Designing a nanobody against an HPr domain-containing protein

A methionine juts from one of the target's helices, and three side chains of the starting nanobody gather around it. The target is an HPr domain-containing protein from Candidatus Pacearchaeota, possibly just one domain of it. Nothing here is measured: every structure and every effect on binding comes from a model.

Target sequence: MLMTILSDRIEVDSRDFYEEDILIRDFLGIHQRPSRAIAILAGKYEGDVRISYGSCEADAKSEMEVMLLSVIGGETVRLKVSKKYENYFSVANNIISLMSSELMTPISTILVSTN

Starting nanobody: QVQLQESGGGLVQAGGSLTLSCAVSGLSLSTYSSGWFRQAPGKEREFVAAINRGVGRTYYTDSVKGRFTISRDNAKNTVFLQMNSLKPEDTAVYYCAAVRLRPVGSSSPGGSESYWGQGTQVTVSS

Folding the sequences together gives this model.
């Protein structure tokens, strides 16, 4: 006998996150400015927002924790945004847009353009 | 009862040097990432330098690269910030911080373990 309950059951567990892997192209990595910007964007969302790198995971609403992940350029991180609230996808996209951009200083942009 | 105690701040002329120390009790720095932050009057607190747990990879904000060096002595449970070629814009209260980030996939709500010192004043006169 198949359990109809199992086929109809939709549960939100503690791992119900929208997840995206992000290549950090900024040669400075996730330094102080992007860490603050990430924390501001994540802070606008009531639900849980996390960034994992290697074996560790930071609260994305904490500039300190994000900075202390010590992500260098060329590394891939995972953004996790709880699906608890309806605006999770909009918030996730804003953070992805920030983290996927080149967070370079104008000096780095100038050096690239002169090549 | 974790405590972080900064010391070594003071008044110094531009071009001078200071060494800040952060003595830690109640936890082992070998398992924590740690760093220095600073806050000047009327400004938000900003990152200065960090040293990762383990092999001790170091990171610096651009304005201090080549002038400041962070280091850690696990046996003394102490983090240091060597500040050379000091400038008036380095004037701030300097805070030590220690963080142990939670493992990936943690189901626990809330943030990682984090601790802050009381701060030590550094004043660089021209």
């Amino acid at each position: 006998m198949l359990m109809t309950i199992l086929s109809d059951r939709i549960e939100v567990d503690s791992r119900d996150f929208y997840e995206e892997d992000i290549l950090i192209r900024d040669f400075l990595g996730i330094h102080q400015r992007p860490s603050r910007a990430i924390a501001i964007l994540a802070g606008k969302y009531e639900g849980d927002v996390r960034i994992s790198y290697g074996s560790c995971e930071a609260d994305a609403k904490s500039e300190m924790e994000v900075m202390l992940l010590s992500v260098i350029g060329g590394e891939t991180v995972r953004l996790k945004v709880s699906k608890k609230y309806e605006n999770y996808f909009s918030v996730a996209n804003n953070i992805i847009s920030l983290m996927s951009s080149e967070l370079m200083t104008p000096i780095s942009t100038i050096l690239v353009s002169t090549n | 009862q974790v405590q972080l105690q900064e010391s070594g701040g003071g008044l110094v002329q531009a071009g001078g040097s200071l060494t800040l120390s952060c003595a830690v009790s109640g936890l082992s720095l070998s398992t924590y990432s740690s760093g220095w932050f600073r806050q000047a009057p009327g400004k938000e607190r900003e990152f200065v330098a960090a040293i990762n747990r383990g092999v001790g990879r170091t990171y610096y904000t651009d304005s201090v690269k080549g002038r400041f060096t962070i280091s850690r002595d696990n046996a003394k449970n102490t983090v240091f910030l060597q500040m050379n070629s000091l400038k008036p814009e380095d004037t701030a209260v300097y805070y030590c911080a220690a963080v142990r980030l939670r493992p990936v996939g943690s189901s626990s709500p809330g943030g990682s373990e984090s601790y802050w010192g009381q701060g030590t004043q550094v004043t660089v006169s021209s």

Numbering runs sequentially along each chain, without an antibody numbering scheme. Every swap is in the nanobody, and each candidate is compared with the parent, the best design so far.

1. What is the predicted effect of Y59W/L101Y/S112M on binding? Strongly negative, and the starting design stays the parent. Tyr59 in CDR2 hydrogen-bonds to the backbone of target Ser70. In CDR3, Leu101 rests against target Cys56, Glu65 and Leu69, and Ser112 hydrogen-bonds to Glu65. Three larger side chains may crowd these contacts, but the model finds no reliable pose.

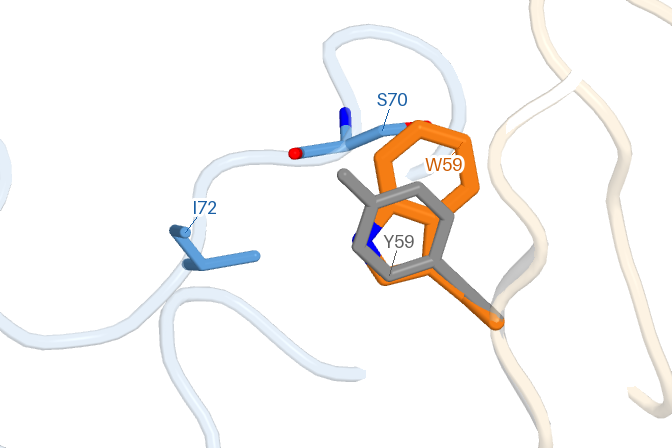
Y59W is laid onto the parent's pose near target Ser70 and Ile72, with the old side chain gray, the new one orange and target residues blue. Dashes in these pictures mark polar contacts in a single prediction; the text goes by what most predictions agree on, which may be fewer bonds.

2. Does R53M/L101I leave predicted affinity intact? No, it drops. Arg53 in CDR2 hydrogen-bonds to target Ser55, whereas methionine only grazes Cys56. Ile101 keeps leucine's contacts and adds target Glu57 and Ala58. The lost hydrogen bond may matter, although neither swap is tested alone.

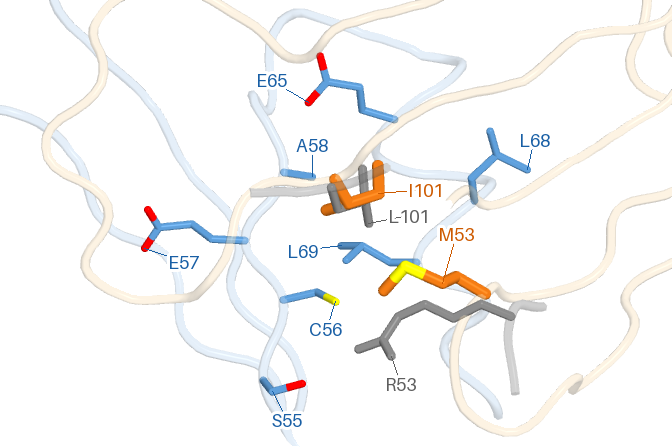
L101I and R53M are shown with target Ser55, Cys56, Glu57, Glu65 and Leu69.

3. Would you expect S33N/S34T/V99A to loosen the hold on the target? No, it is predicted to tighten, and this candidate becomes the parent. In CDR1, Asn33 reaches the backbone of target Leu68 with a hydrogen bond, and Thr34 brushes that leucine. In CDR3, Ala99 gives up valine's packing against target Met64 and Leu68. The smaller side chain may let the nanobody settle differently, since its framework gains backbone hydrogen bonds to target Gln32.

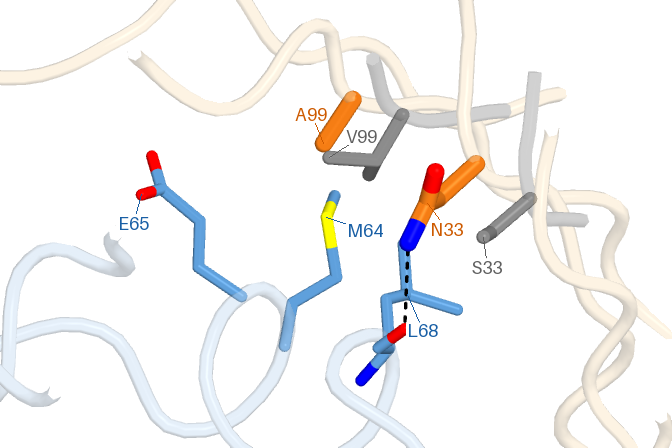
V99A and S33N are shown with target Met64, Glu65 and Leu68.

4. Can you make R53T/Y115F without worrying about losing binding? Yes, predicted binding improves, and both swaps carry forward. Arg53 by now only grazes target Cys56, and threonine makes no lasting contact. CDR3 position 115 skims target Met64 either way. The gain may be indirect: binder Asn52 now bonds to the backbone of target Leu69, and binder Val55 meets target Tyr53.

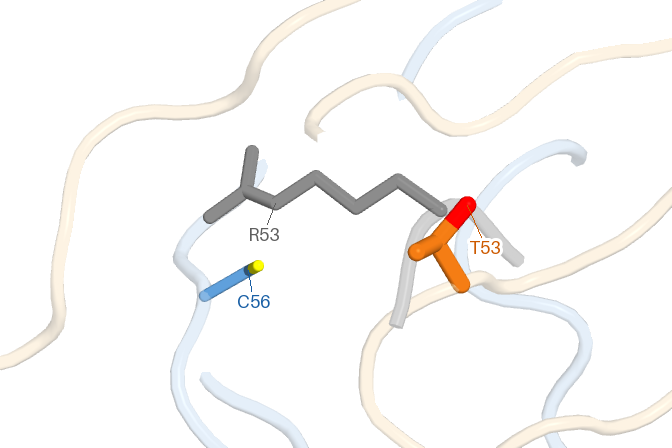
R53T is shown with target Cys56.

5. How does N52F/P103K affect predicted binding? It falls sharply, with no dependable pose. Phenylalanine cannot make Asn52's side-chain hydrogen bond to target Leu69. Lysine replaces a proline near target Ser55 and Glu57, possibly making CDR3 floppier. Either could contribute.

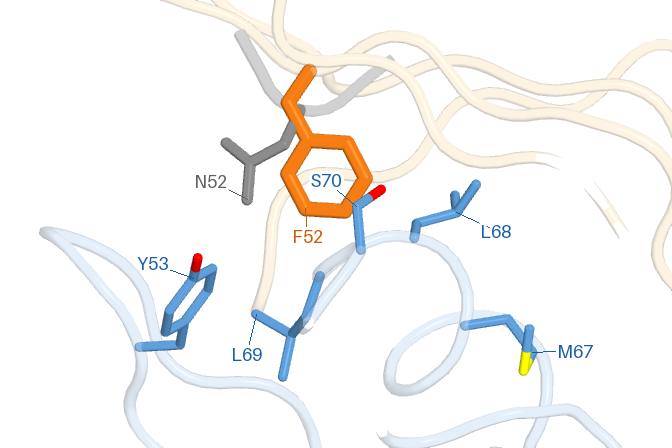
N52F is laid onto the parent's pose near target Tyr53, Leu68 and Leu69.

6. Does predicted affinity survive R102F/G110P? It actually rises, giving a new parent. Arg102 in CDR3 sits beside target Arg50, another positive charge. Phenylalanine removes that pairing and lies across target Ser55, Cys56 and Glu57. Pro110 has no stable target contact but may stiffen the loop. Together they appear to outweigh the loss of binder Asn33's hydrogen bond and some Leu101 packing.

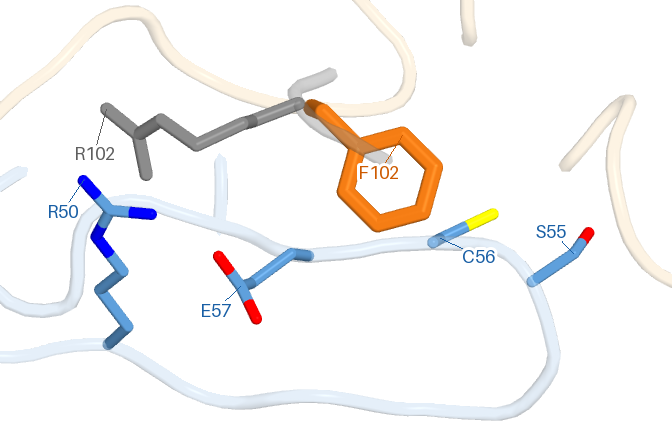
R102F is shown with target Arg50, Ser55, Cys56 and Glu57.

7. Should Y59G/A99G loosen the hold? Yes, greatly in the model, which cannot place the nanobody with confidence. Tyr59 now bonds to the backbone of target Leu28 and covers Met67, Ser70 and Ile72, while Ala99 touches target Glu65. Glycines have no side chains to fill either space.

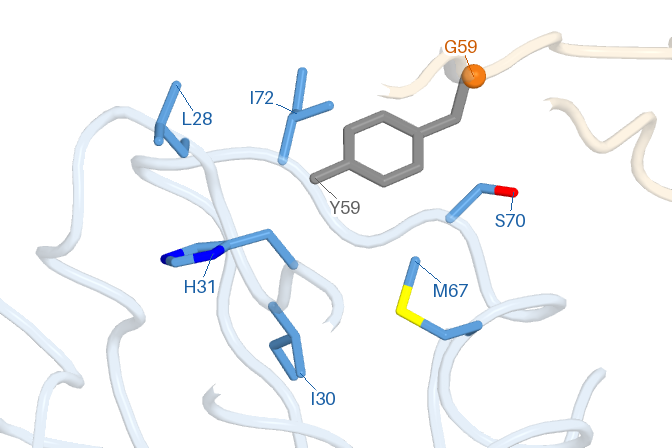
Y59G is laid onto the parent's pose near target Leu28, Met67, Ser70 and Ile72.

8. Is N52R/Y59W/A99G a safe change? No, binding is predicted to drop. Arg52 moves its hydrogen bond from target Leu69 to Leu68. Trp59 contacts target Met67 and Leu68 but loses tyrosine's bond to Leu28, and Gly99 makes only glancing contact. The pose shifts and the framework's bonds to target Gln32 and Arg36 break, suggesting the larger CDR2 residues fit at the expense of other anchors.

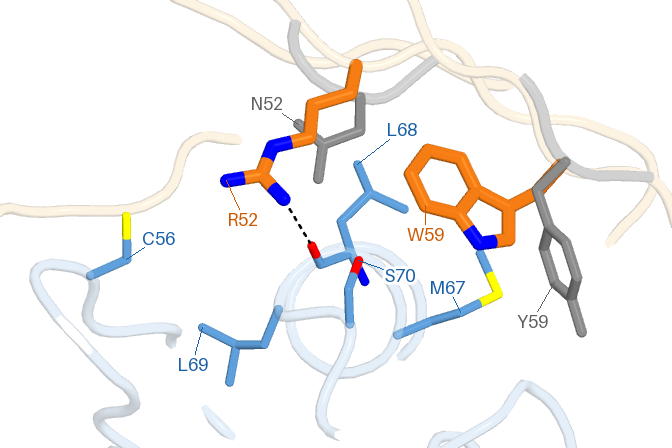
Y59W and N52R are shown near target Met67, Leu68, Leu69 and Ser70, with the old binder laid onto the new pose.

9. What does A50I/G54L do to predicted binding? It weakens it greatly, leaving no credible pose. Both positions are in CDR2: Ala50 sits against target Leu68, and Gly54 skims target Ser55 and Cys56. There may be too little room for branched side chains.

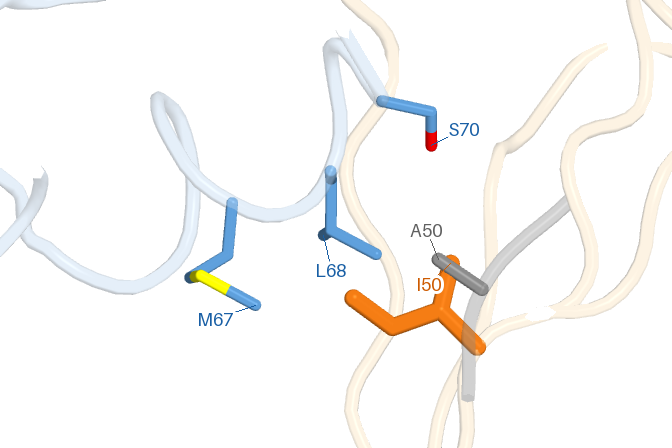
A50I is shown with target Met67, Leu68 and Ser70.

10. Does A99I/R100G/F115Y preserve predicted affinity? No, it drops steeply, and the pose is uncertain. Isoleucine adds bulk where Ala99 meets target Glu65, and Gly100 removes an arginine that brushes target Glu57. Tyr115 restores a hydroxyl near target Met64. Crowding or a looser CDR3 could be responsible.

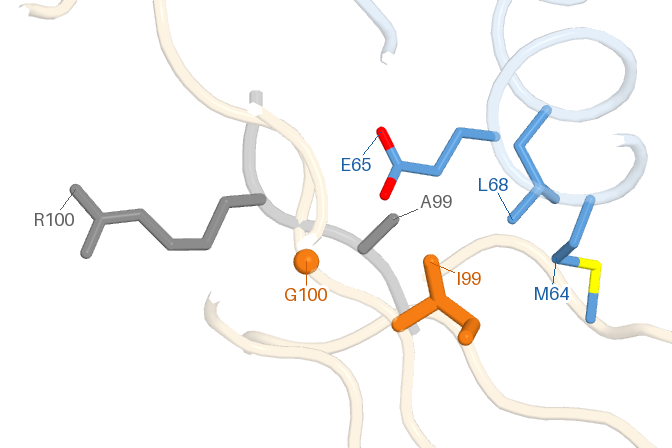
A99I and R100G are shown with target Met64, Glu65 and Leu68.

11. Would you expect A50V/A98R/S106N to weaken the grip? Yes, the predicted loss is large. Val50 keeps target Leu68 and adds Ser70. In CDR3, Arg98 only grazes Leu68, and Asn106 loses serine's faint contact with target Arg50. The pose moves, and binder Arg45 loses its backbone bonds to target Gln32 and Arg36. Added bulk near Leu68 may push the nanobody out of place.

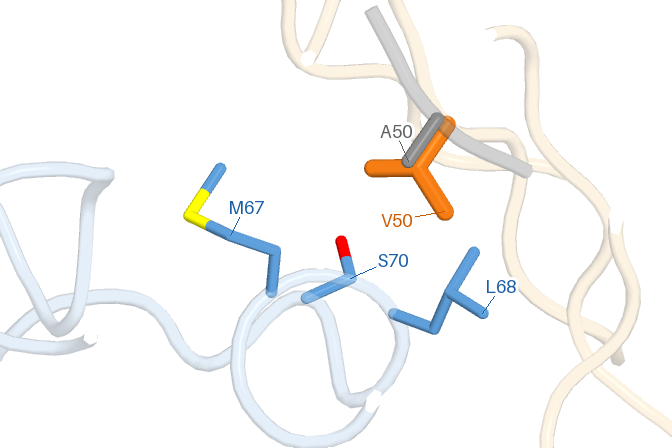
A50V is shown with target Met67, Leu68 and Ser70.

12. Can you make N33S/F102R without losing binding? No, the model expects a drop. Both swaps restore starting residues. Ser33 has less contact with target Leu68 than asparagine does, and Arg102 trades the ring's packing for a backbone bond to target Glu57 and a place beside positive Arg50. Extra contacts from binder Leu101 apparently do not compensate.

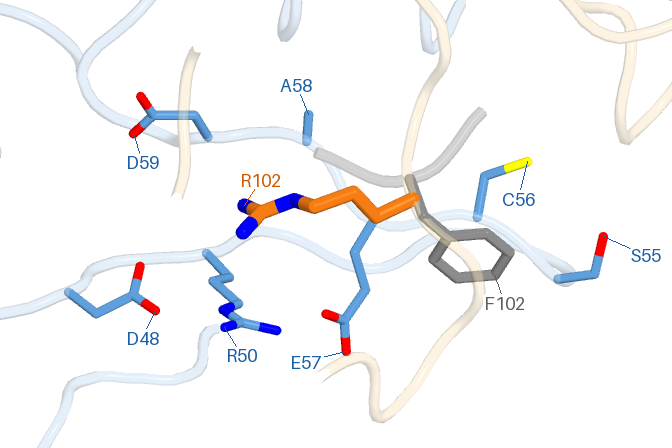
F102R is shown with target Arg50, Ser55, Cys56 and Glu57.

13. What is the predicted effect of L101I/S106K? About neutral, so the parent stays. Ile101 leans on target Cys56 in place of leucine's backbone bond to Glu57, and Lys106 has no persistent contact. The exchange looks roughly even. This hints that R53M causes the loss in candidate 2, though the parents differ.

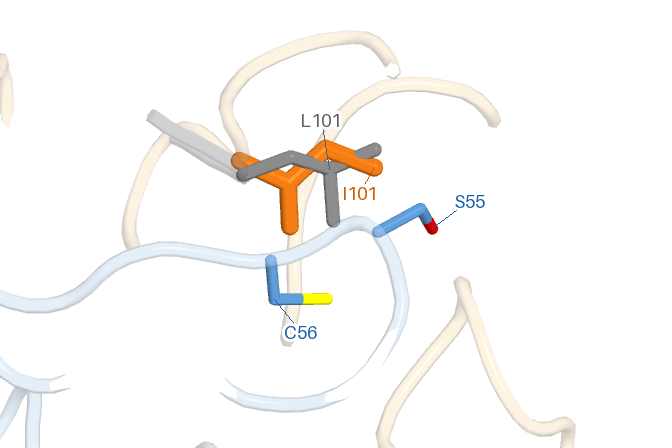
L101I is shown with target Ser55 and Cys56.

14. Does N33S/T34S/F102R leave predicted affinity intact? No, it declines. Ser33 and Ser34 keep similar contacts with target Leu68, but Arg102 again gives up the ring's packing on target Ser55, Cys56 and Glu57. Binder Asn52 and Val55 also lose packing. With no close charge pairing this time, the missing ring is a plausible common cause with candidate 12.

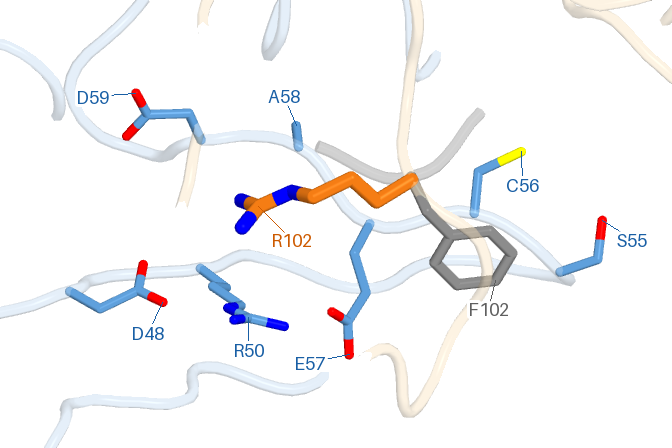
F102R is shown with target Asp48, Arg50, Ser55, Cys56 and Glu57.

15. Should S114D/F115Y loosen the hold? Yes, the predicted hold is far weaker. Ser114 in CDR3 nestles against target Met64 and Glu65. Aspartate gains a hydrogen bond to target Ser62 but brings negative charge close to Asp59 and Glu65, while Tyr115 drifts off Met64. Repulsion may explain why the pose shifts and the framework's bonds to target Gln32 and Arg36 disappear.

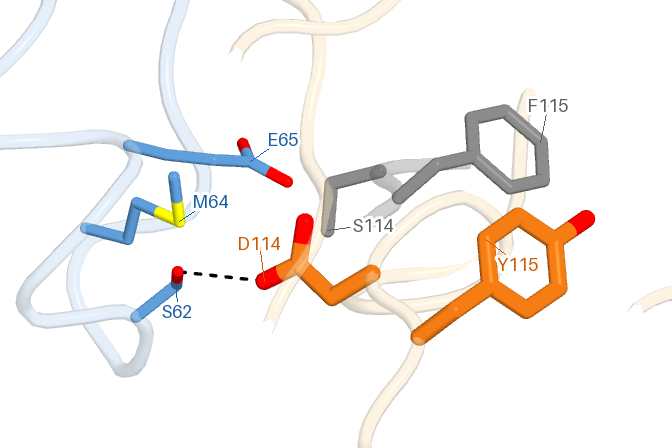
S114D and F115Y are shown with target Ser62, Met64 and Glu65.

16. Is V55M/P103V safe to try? No, predicted binding falls a long way, and no pose is convincing. Binder Val55 rests on target Tyr53, and binder Pro103 on target Glu57. Methionine may fit poorly, or CDR3 may need proline's rigidity. The contacts cannot say which.

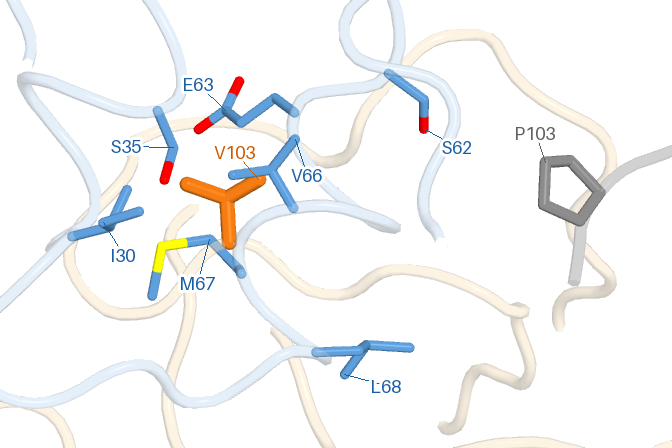
P103V is laid onto the parent's pose, with target Ile30, Ser35, Ser62 and Met67 among the residues drawn.

17. What does N33S/S114A do to predicted binding? It lowers it. Ser33 still touches target Leu68, while Ala114 keeps target Met64 but loses Glu65. Serine's hydroxyl may suit that acidic neighbor better. However, all three candidates carrying N33S fare worse, so that swap could also contribute.

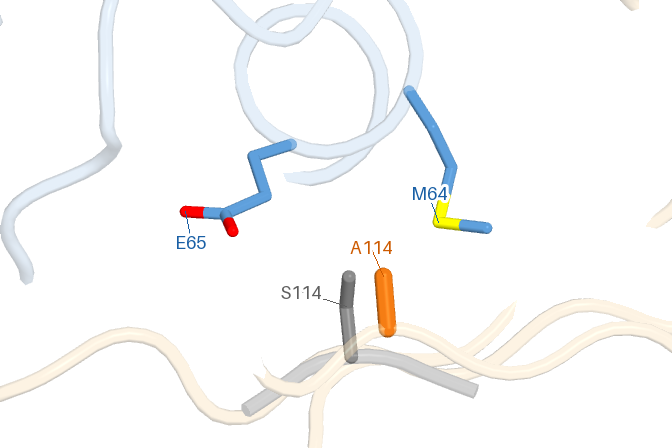
S114A is shown with target Met64 and Glu65.

The best design is candidate 6, which carries S33N/S34T/R53T/V99A/R102F/G110P/Y115F. It is predicted to bind far better than the start, with a confidently modelled interface.

Final nanobody: QVQLQESGGGLVQAGGSLTLSCAVSGLSLSTYNTGWFRQAPGKEREFVAAINTGVGRTYYTDSVKGRFTISRDNAKNTVFLQMNSLKPEDTAVYYCAAARLFPVGSSSPPGSESFWGQGTQVTVSS

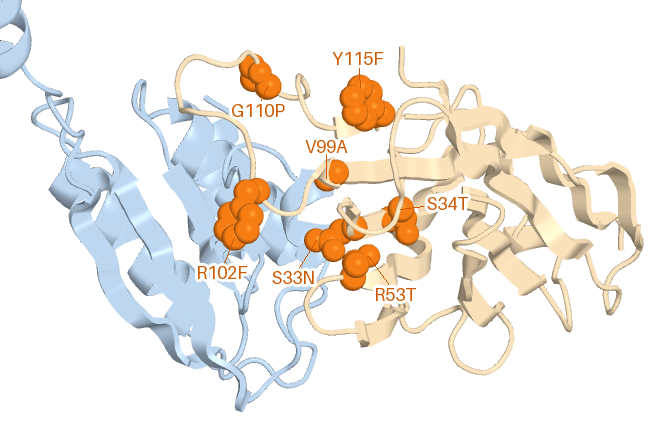
The final complex shows the target in pale blue and the binder in pale orange, with side chains that differ from the start as orange spheres.

What does this target want? The predictions favor hydrophobic cover for its helix, with binder Phe37 and Trp116 on target Met64, and binder Phe47 and Tyr59 on target Met67. They favor small residues at binder positions 50, 99 and 114, close to that helix, and asparagines at 33 and 52 against target Leu68 and Leu69. Along target Ser55 to Glu57, they favor an aromatic ring at binder position 102 followed by proline, with leucine or isoleucine at 101.

Polar anchors complete the modelled interface. Binder Glu44 pairs with target Arg36, binder Arg57 pairs with target Glu75, and the backbones of binder Arg45 and Phe47 bond to target Gln32.

The predictions argue against extra bulk near target Leu68, replacing binder Tyr59, an acid beside target Glu65, and arginine at binder position 102 near target Arg50. Every candidate combines swaps, so each single-position preference remains an inference.